Interviewer: The target is a DUF2442 domain-containing protein from a Betaproteobacteria bacterium.

Target sequence: MGLSLERMPRRARRRLGPVIEDCRAEADYSLWLLFEDGLEGCVYLGDLVEIGDFSAWRDVDRFLEVSVDPDTGVVQWEDGIRLDPRALYKDLAARVLAALH

Starting binder: QSSLEFDFEMFKEIAEKYGGTPREMVKAVEKIIEENGIDSPEEKMEAYTSLILFLSYYKELKAQQ

Backbone model:
């Protein structure tokens, strides 16, 4: 077993920003995100399925069942994986900036 | 304690020092969390998400070297 996320918190006690307006997982293991300020893009997560805590995503239907917690803004899956919108925003913003021509 | 930023430059340094396997990266991040007295679930969640995102790109980063 490679990666263990047993110490990762399963709950936030407050709303986390920035606000995700919409979120969709795709069968190619892309996670599409649209933030309320208009930042939009995809994060590819498919390589994570080789890592123990993400192995449930080998069944792509488990990856497709993503939601955003309306109370906290956290991107979440039933298997316990949680992604913080602050880190997602920073990652997408950095990649959009790097891609500018 | 003070604001610590878990960013790709930090993770690159950790990967160079410890070999960059997912297991070693998790251990290093957990150690940094403990050493800096970070016990906020929200701050931990941000750190773990940043690590997860780095790991999703790590294969490509090694292939470019």
């Amino acid at each position: 077993m490679g990666l263990s996320l047993e110490r990762m918190p399963r709950r936030a006690r407050r709303r986390l920003g920035p606000v995700i307006e919409d979120c969709r997982a795709e069968a190619d293991y892309s996670l599409w995100l649209l933030f309320e300020d208009g930042l939009e893009g995809c994060v590819y997560l498919g390589d994570l399925v080789e890592i123990g805590d993400f192995s449930a995503w080998r069944d792509v239907d488990r990856f497709l069942e993503v939601s955003v917690d309306p109370d906290t803004g956290v991107v979440q899956w039933e298997d316990g994986i949680r992604l913080d919108p602050r880190a997602l925003y920073k990652d997408l913003a950095a990649r959009v900036l790097a891609a500018l021509h | 304690q003070s604001s610590l930023e878990f960013d790709f430059e930090m993770f690159k340094e950790i990967a160079e020092k410890y070999g960059g396997t997912p297991r070693e990266m998790v251990k290093a991040v957990e150690k940094i969390i403990e050493e800096n007295g970070i016990d906020s679930p929200e701050e931990k969640m941000e750190a773990y998400t940043s690590l997860i995102l780095f790991l999703s790109y790590y294969k490509e980063l090694k292939a470019q070297q």

Designer: Every structure and change in binding discussed here is a computed prediction, not a laboratory measurement.

Interviewer: Binder S56, in helix 3, rests against target L48. With S56->N, would the modelled complex be more or less stable?

Designer: More stable. The binder shifts, and N56 lies against target Y44, hydrogen-bonding to its backbone. The longer amide probably suits that spot, though contacts also change elsewhere. This mutant becomes the baseline.

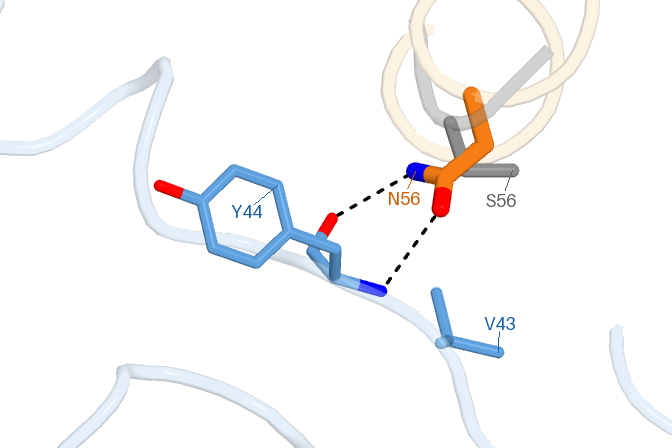
S56->N near target V43 and Y44, with the old side chain gray, the new one orange and target residues blue. Here and below, any dashes link polar atoms that lie close in one sampled model; the text follows the consensus of the predictions, so the two can differ.

Interviewer: Binder loop residues G20 and S40 make no steady contact, while L53 touches target V43, A87, L88 and D91. Is G20->S + S40->D + L53->M a predicted gain or loss?

Designer: Neither, so the baseline stays. The loop positions remain unengaged, and methionine trades target A87 for L92, perhaps an even exchange here.

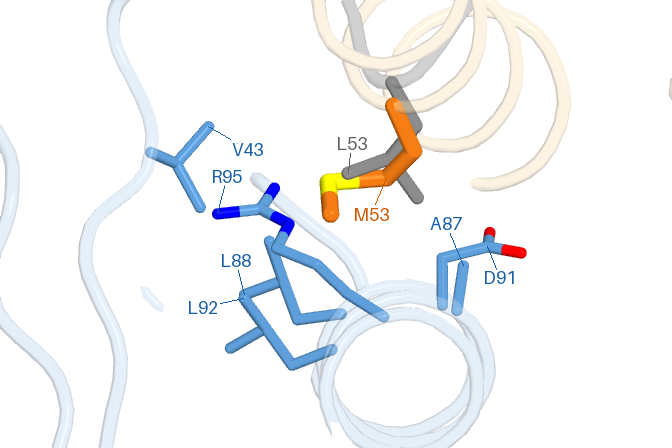
L53->M among target V43, A87, L88, D91 and L92.

Interviewer: Binder V26 touches target I51, M45 covers target V74 and R82 through D84, and T49 hydrogen-bonds to the backbone of that D84. How do you rate V26->I + M45->F + T49->V?

Designer: Very harmful, most likely: no reliable complex is predicted. Valine lacks threonine's hydroxyl and phenylalanine may fit poorly, but this mutant cannot separate the causes.

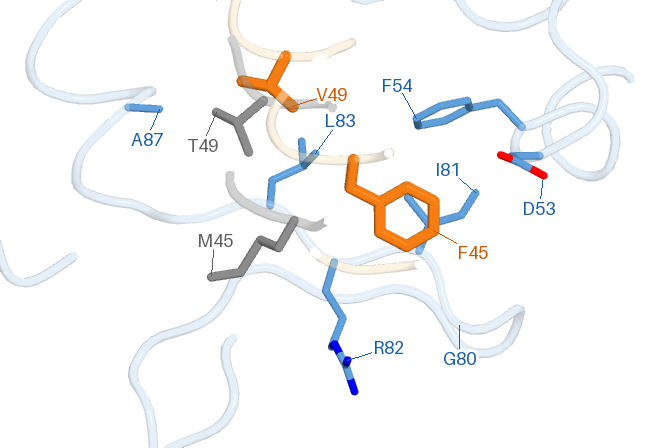
M45->F + T49->V near target F54, R82, L83 and A87.

Interviewer: Binder P41, in helix 3, only grazes target R82. Does P41->E enhance predicted affinity over the baseline?

Designer: No, it is greatly diminished. Glutamate just brushes target P9, and the binder moves, losing its helix 2 contacts from R23 and V26 to target I51. Proline may help shape the start of helix 3, but its own contacts don't explain the drop.

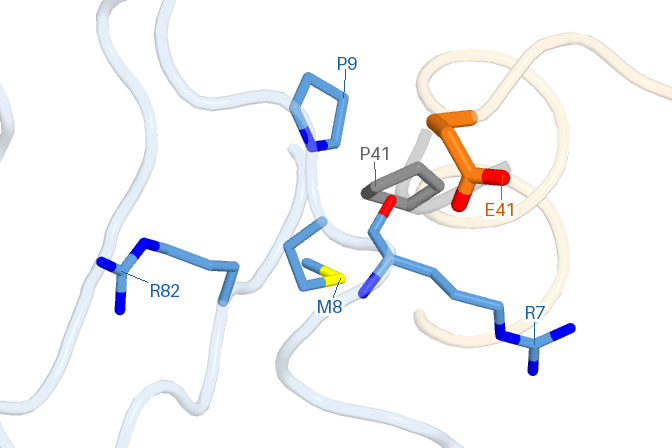
P41->E near target P9 and R82.

Interviewer: Binder K62, late in helix 3, has no steady partner. Does K62->R reduce predicted binding?

Designer: No, binding holds, and the baseline is unchanged. Arginine keeps the charge and finds no partner either.

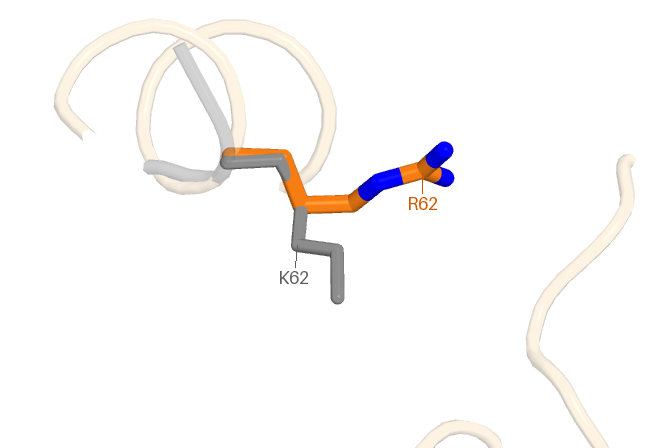
K62->R, with no target residue close enough to draw.

Interviewer: Binder M45 lies across target V74, R82, L83 and D84. Characterise the predicted outcome of M45->E.

Designer: Impaired binding. Glutamate forms a salt bridge with target R82 but leaves L83 and D84, while binder E46 loses its bridge to target R86. One new charge pair apparently cannot replace methionine's nonpolar coverage.

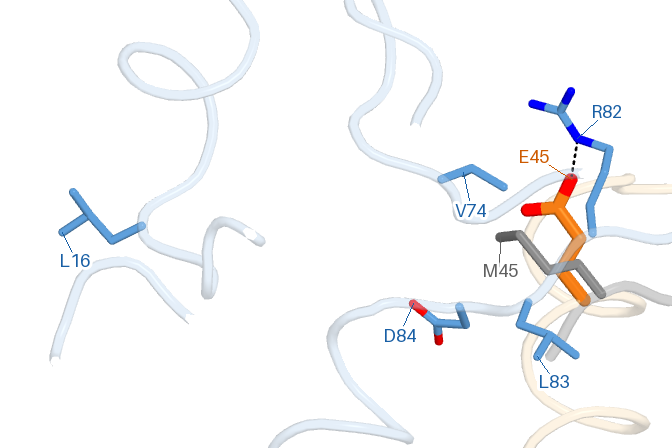
M45->E beside target V74, R82, L83 and D84.

Interviewer: Binder R23 touches target I51, I52 nestles among target L45, L48, F54 and L83, and N56 holds target Y44. Would R23->A + I52->V + N56->R make the modelled complex more or less stable?

Designer: Much less stable. The binder shifts, alanine loses contact, and valine keeps only target L48 and F54. Arginine abandons target Y44 to pair with D91, close to the like-charged R95. Thinner packing and repulsion could both contribute.

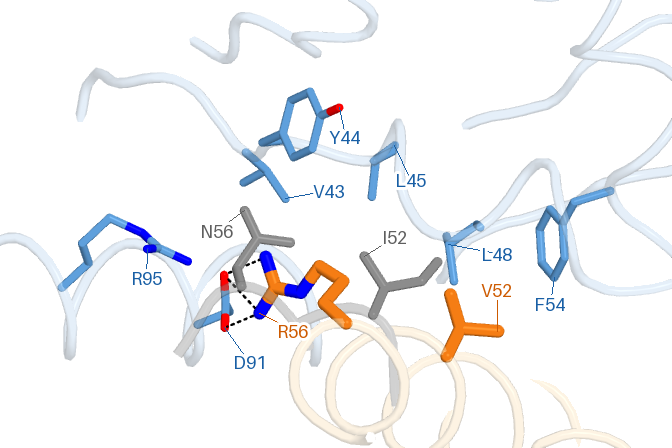
I52->V + N56->R near target Y44, L48, F54, D91 and R95.

Interviewer: Binder D7 is an unengaged loop residue, P41 skims target R82, and N56 bonds to target Y44. Is D7->T + P41->E + N56->D a predicted gain or loss?

Designer: A loss. Positions 7 and 41 make no steady contact, and aspartate swaps target Y44 for a salt bridge with R95. Its side chain cannot donate a hydrogen bond as asparagine's does, though P41->E is already unfavorable alone.

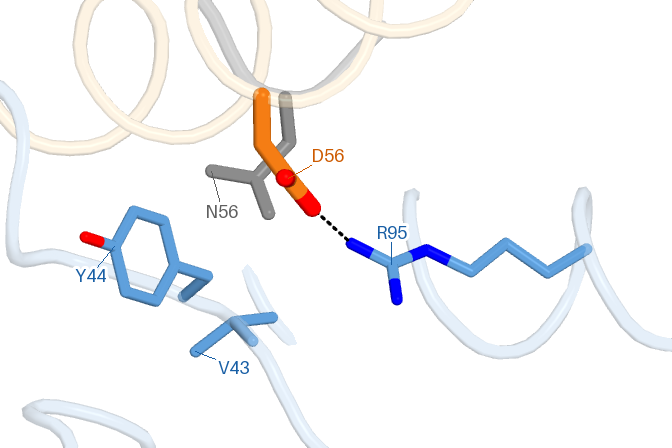
N56->D near target V43, Y44 and R95.

Interviewer: Binder L53 sits against target V43, A87, L88 and D91. How do you rate L53->R?

Designer: Very harmful, the model suggests. Arginine pairs with target D91 but gives up V43 and L88. This site seems to need nonpolar packing more than a salt bridge.

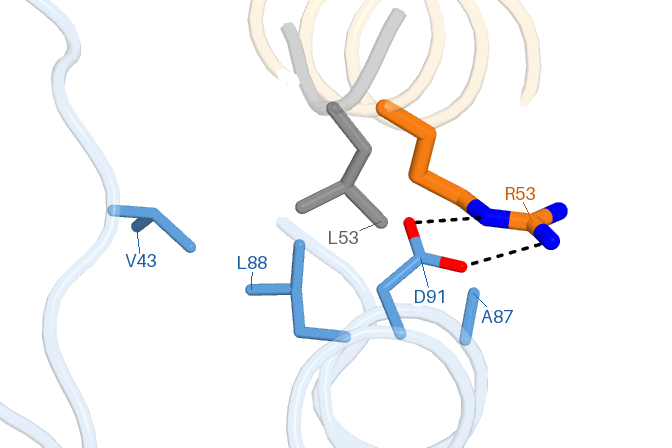
L53->R among target V43, A87, L88 and D91.

Interviewer: Binder R23 touches target I51, E42 pairs with target R86, and L55 meets target L48. Does R23->E + E42->D + L55->D enhance predicted affinity?

Designer: No, it is diminished. Binder E23 hardly reaches target I51, and D42 switches to target R82. Binder D55 lands beside target D47, plausibly exchanging a hydrophobic contact for repulsion, although no replacement is isolated.

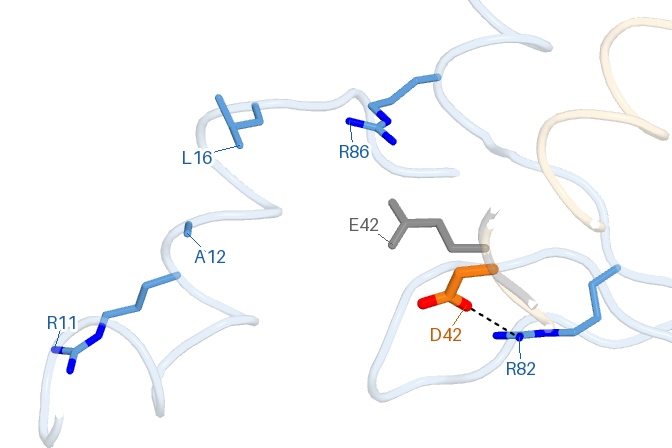
E42->D near target R82 and R86.

Interviewer: Binder E42 and K59 form salt bridges with target R86 and D47, respectively, and I52 occupies the hydrophobic patch around target F54. Does E42->Y + I52->E + K59->T reduce predicted binding?

Designer: Yes, severely, leaving no dependable binding arrangement. Removing both charge pairs could matter, as could putting a carboxylate among nonpolar side chains.

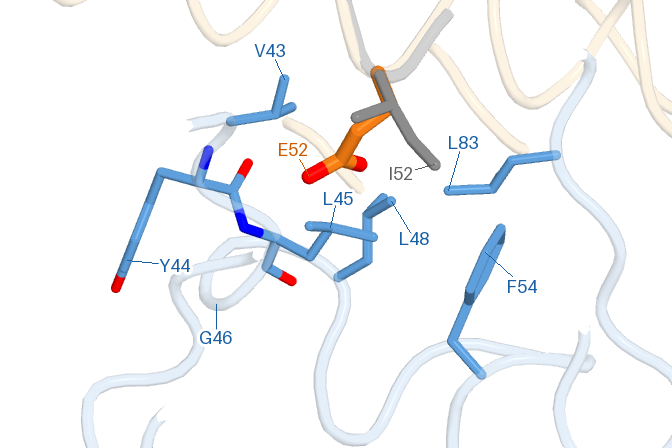
I52->E, overlaid on the baseline's pose, near target L45, L48, F54 and L83.

Interviewer: Binder V26 touches target I51, L53 the patch around target L88, and N56 target Y44. Characterise the predicted outcome of V26->F + L53->M + N56->S.

Designer: Impaired binding. Phenylalanine adds target F54, which binder Y48 loses, and methionine again trades target A87 for L92. Serine hydrogen-bonds to target R95 and the Y44 backbone but no longer packs against Y44. Hydrogen bonding alone may therefore not explain asparagine's advantage, though the other replacements cloud that inference.

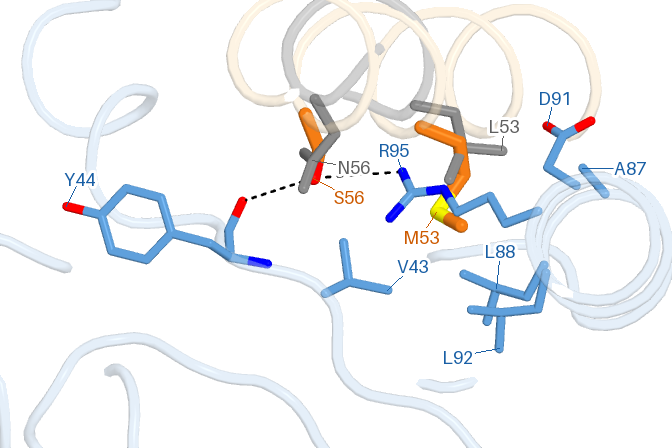
L53->M + N56->S near target Y44, L88, L92 and R95.

Interviewer: Binder F8, in helix 1, brushes target D91, while T49 and L53 both contact target A87 and L88. With F8->N + T49->K + L53->H, is the modelled complex more or less stable?

Designer: Far less stable, with no trustworthy placement of the binder. Lysine and histidine may be too polar for that shared surface, but their separate effects are unknown.

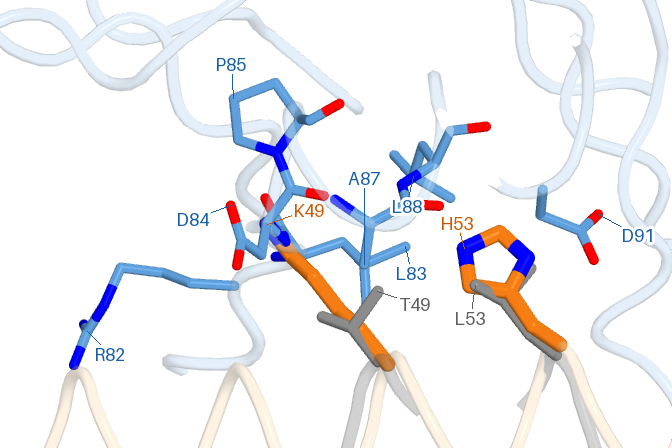
T49->K + L53->H, overlaid on the baseline's pose, near target D84, A87, L88 and D91.

Interviewer: Binder M45, L53 and L55 touch target V74, L88 and L48, respectively. Is M45->D + L53->F + L55->F a predicted gain or loss?

Designer: A large loss, and the model cannot settle on a complex. Aspartate may share glutamate's drawback at position 45, and the aromatic rings could crowd the interface.

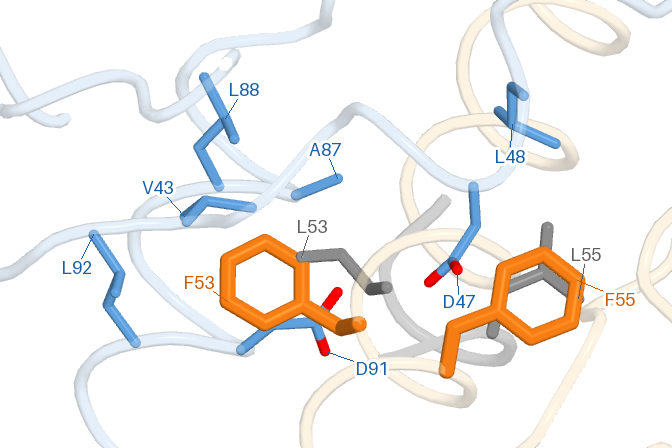
L53->F + L55->F near target V43, L48, A87 and L88.

Interviewer: Binder K44 and S50, in helix 3, lack steady contacts, and K59 pairs with target D47. How do you rate K44->I + S50->L + K59->R?

Designer: Beneficial, the model suggests. Isoleucine stays unengaged, leucine reaches target A87, and arginine keeps the salt bridge while leaning on target Y44. Extra packing is a plausible reason, though no single replacement can take the credit. All three enter the baseline.

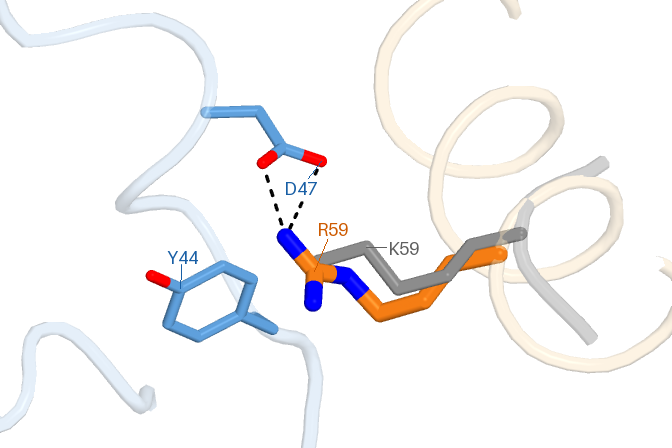
K59->R beside target Y44 and D47.

Interviewer: Binder F8 skims target D91, P22 touches target D47, and I52 contacts target L45, L48 and F54. Does F8->I + P22->E + I52->H enhance predicted affinity over this baseline?

Designer: No, it falls sharply, and no convincing complex emerges. Glutamate might repel target D47, and histidine may be too polar for isoleucine's place.

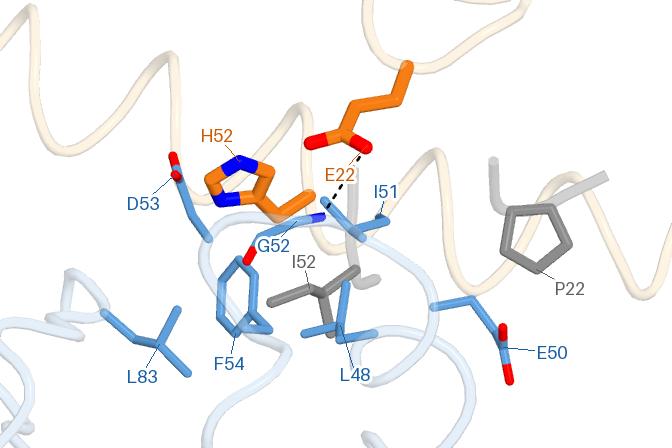
P22->E + I52->H near target L48, E50, I51 and F54.

Interviewer: Binder L53 still touches target V43, A87, L88 and D91. Does L53->M alone reduce predicted binding?

Designer: Yes, it does. Methionine again exchanges target A87 for L92, and binder R59 loses its salt bridge to target D47. This replacement was tolerated alongside two loop changes in the earlier baseline, so its cost may depend on context.

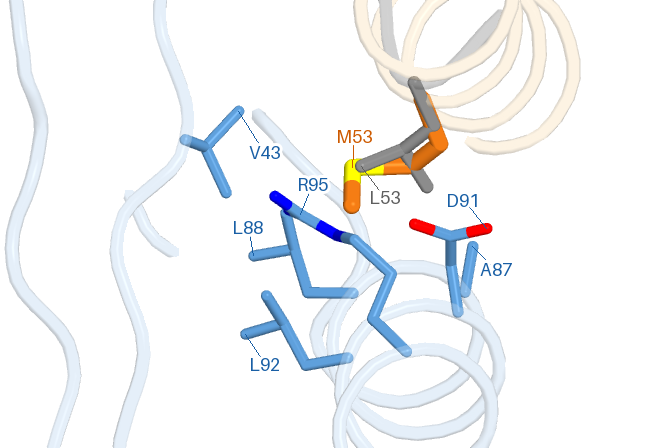
L53->M among target V43, A87, L88, D91 and L92.

Interviewer: Binder E16, in helix 1, makes no steady target contact. Characterise the predicted outcome of E16->R.

Designer: Essentially unchanged binding, so the baseline stays. Arginine is also clear of the target, which probably explains why reversing the charge matters little.

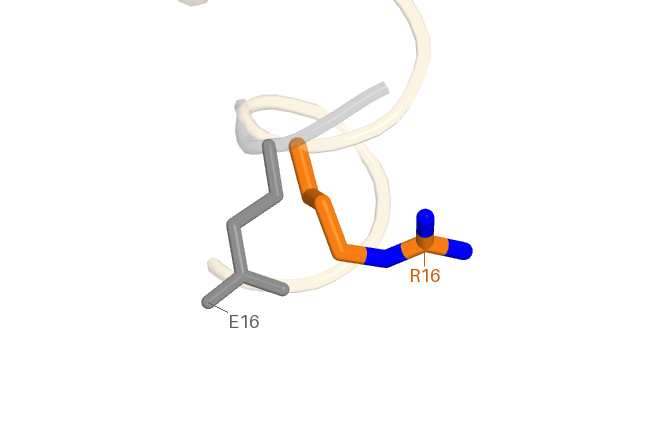
E16->R, with no target residue close enough to draw.

Interviewer: Binder T49 hydrogen-bonds to the backbone of target D84 and touches target A87 and L88. Would T49->V make the modelled complex more or less stable?

Designer: Much less stable, with no reliable bound arrangement. Valine is about the same size but has a methyl in place of the hydroxyl, so that hydrogen bond is probably crucial. This replacement could by itself account for the earlier failure of V26->I + M45->F + T49->V.

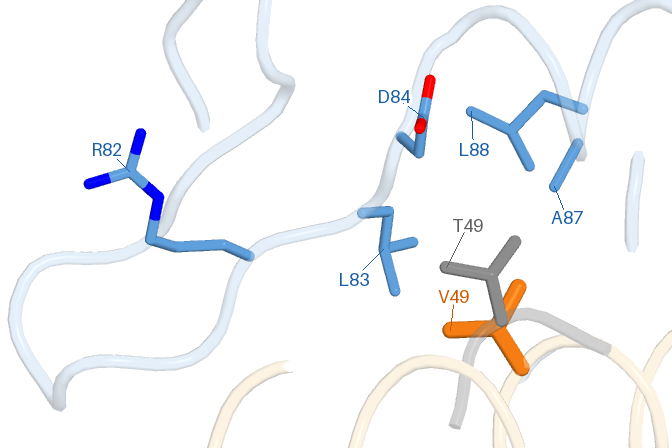
T49->V near target L83, D84, A87 and L88.

Interviewer: Which design comes out best?

Designer: The one carrying K44->I + S50->L + S56->N + K59->R, predicted to bind far better than the starting binder.

Final binder: QSSLEFDFEMFKEIAEKYGGTPREMVKAVEKIIEENGIDSPEEIMEAYTLLILFLNYYRELKAQQ

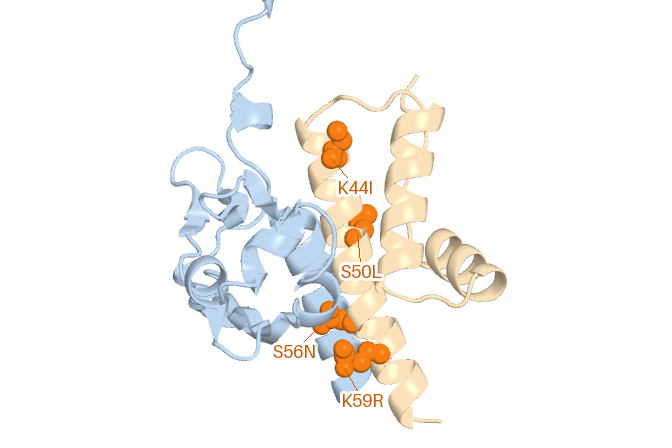
The whole final complex, with the target pale blue, the binder pale orange and side chains that differ from the start as orange spheres.

Interviewer: What does this target want from a binder?

Designer: The predictions favor an interface carried by binder helix 3, with threonine at 49 bonding to the target D84 backbone and asparagine at 56 fitting against target Y44. They favor nonpolar side chains around these: M45 on target V74 and L83, I52 on target L45, L48 and F54, and L53 on target V43, A87 and L88. Binder L50, L55 and R59 add packing, though none is tested alone. At the edges, binder E42, R59 and E60 pair with target R86, D47 and R95, while helix 2 rests on target I51.

They disfavor removing the hydroxyl at binder position 49, putting glutamate in place of P41, and giving up packing at 45 or 53 for a charge, even one that makes a salt bridge.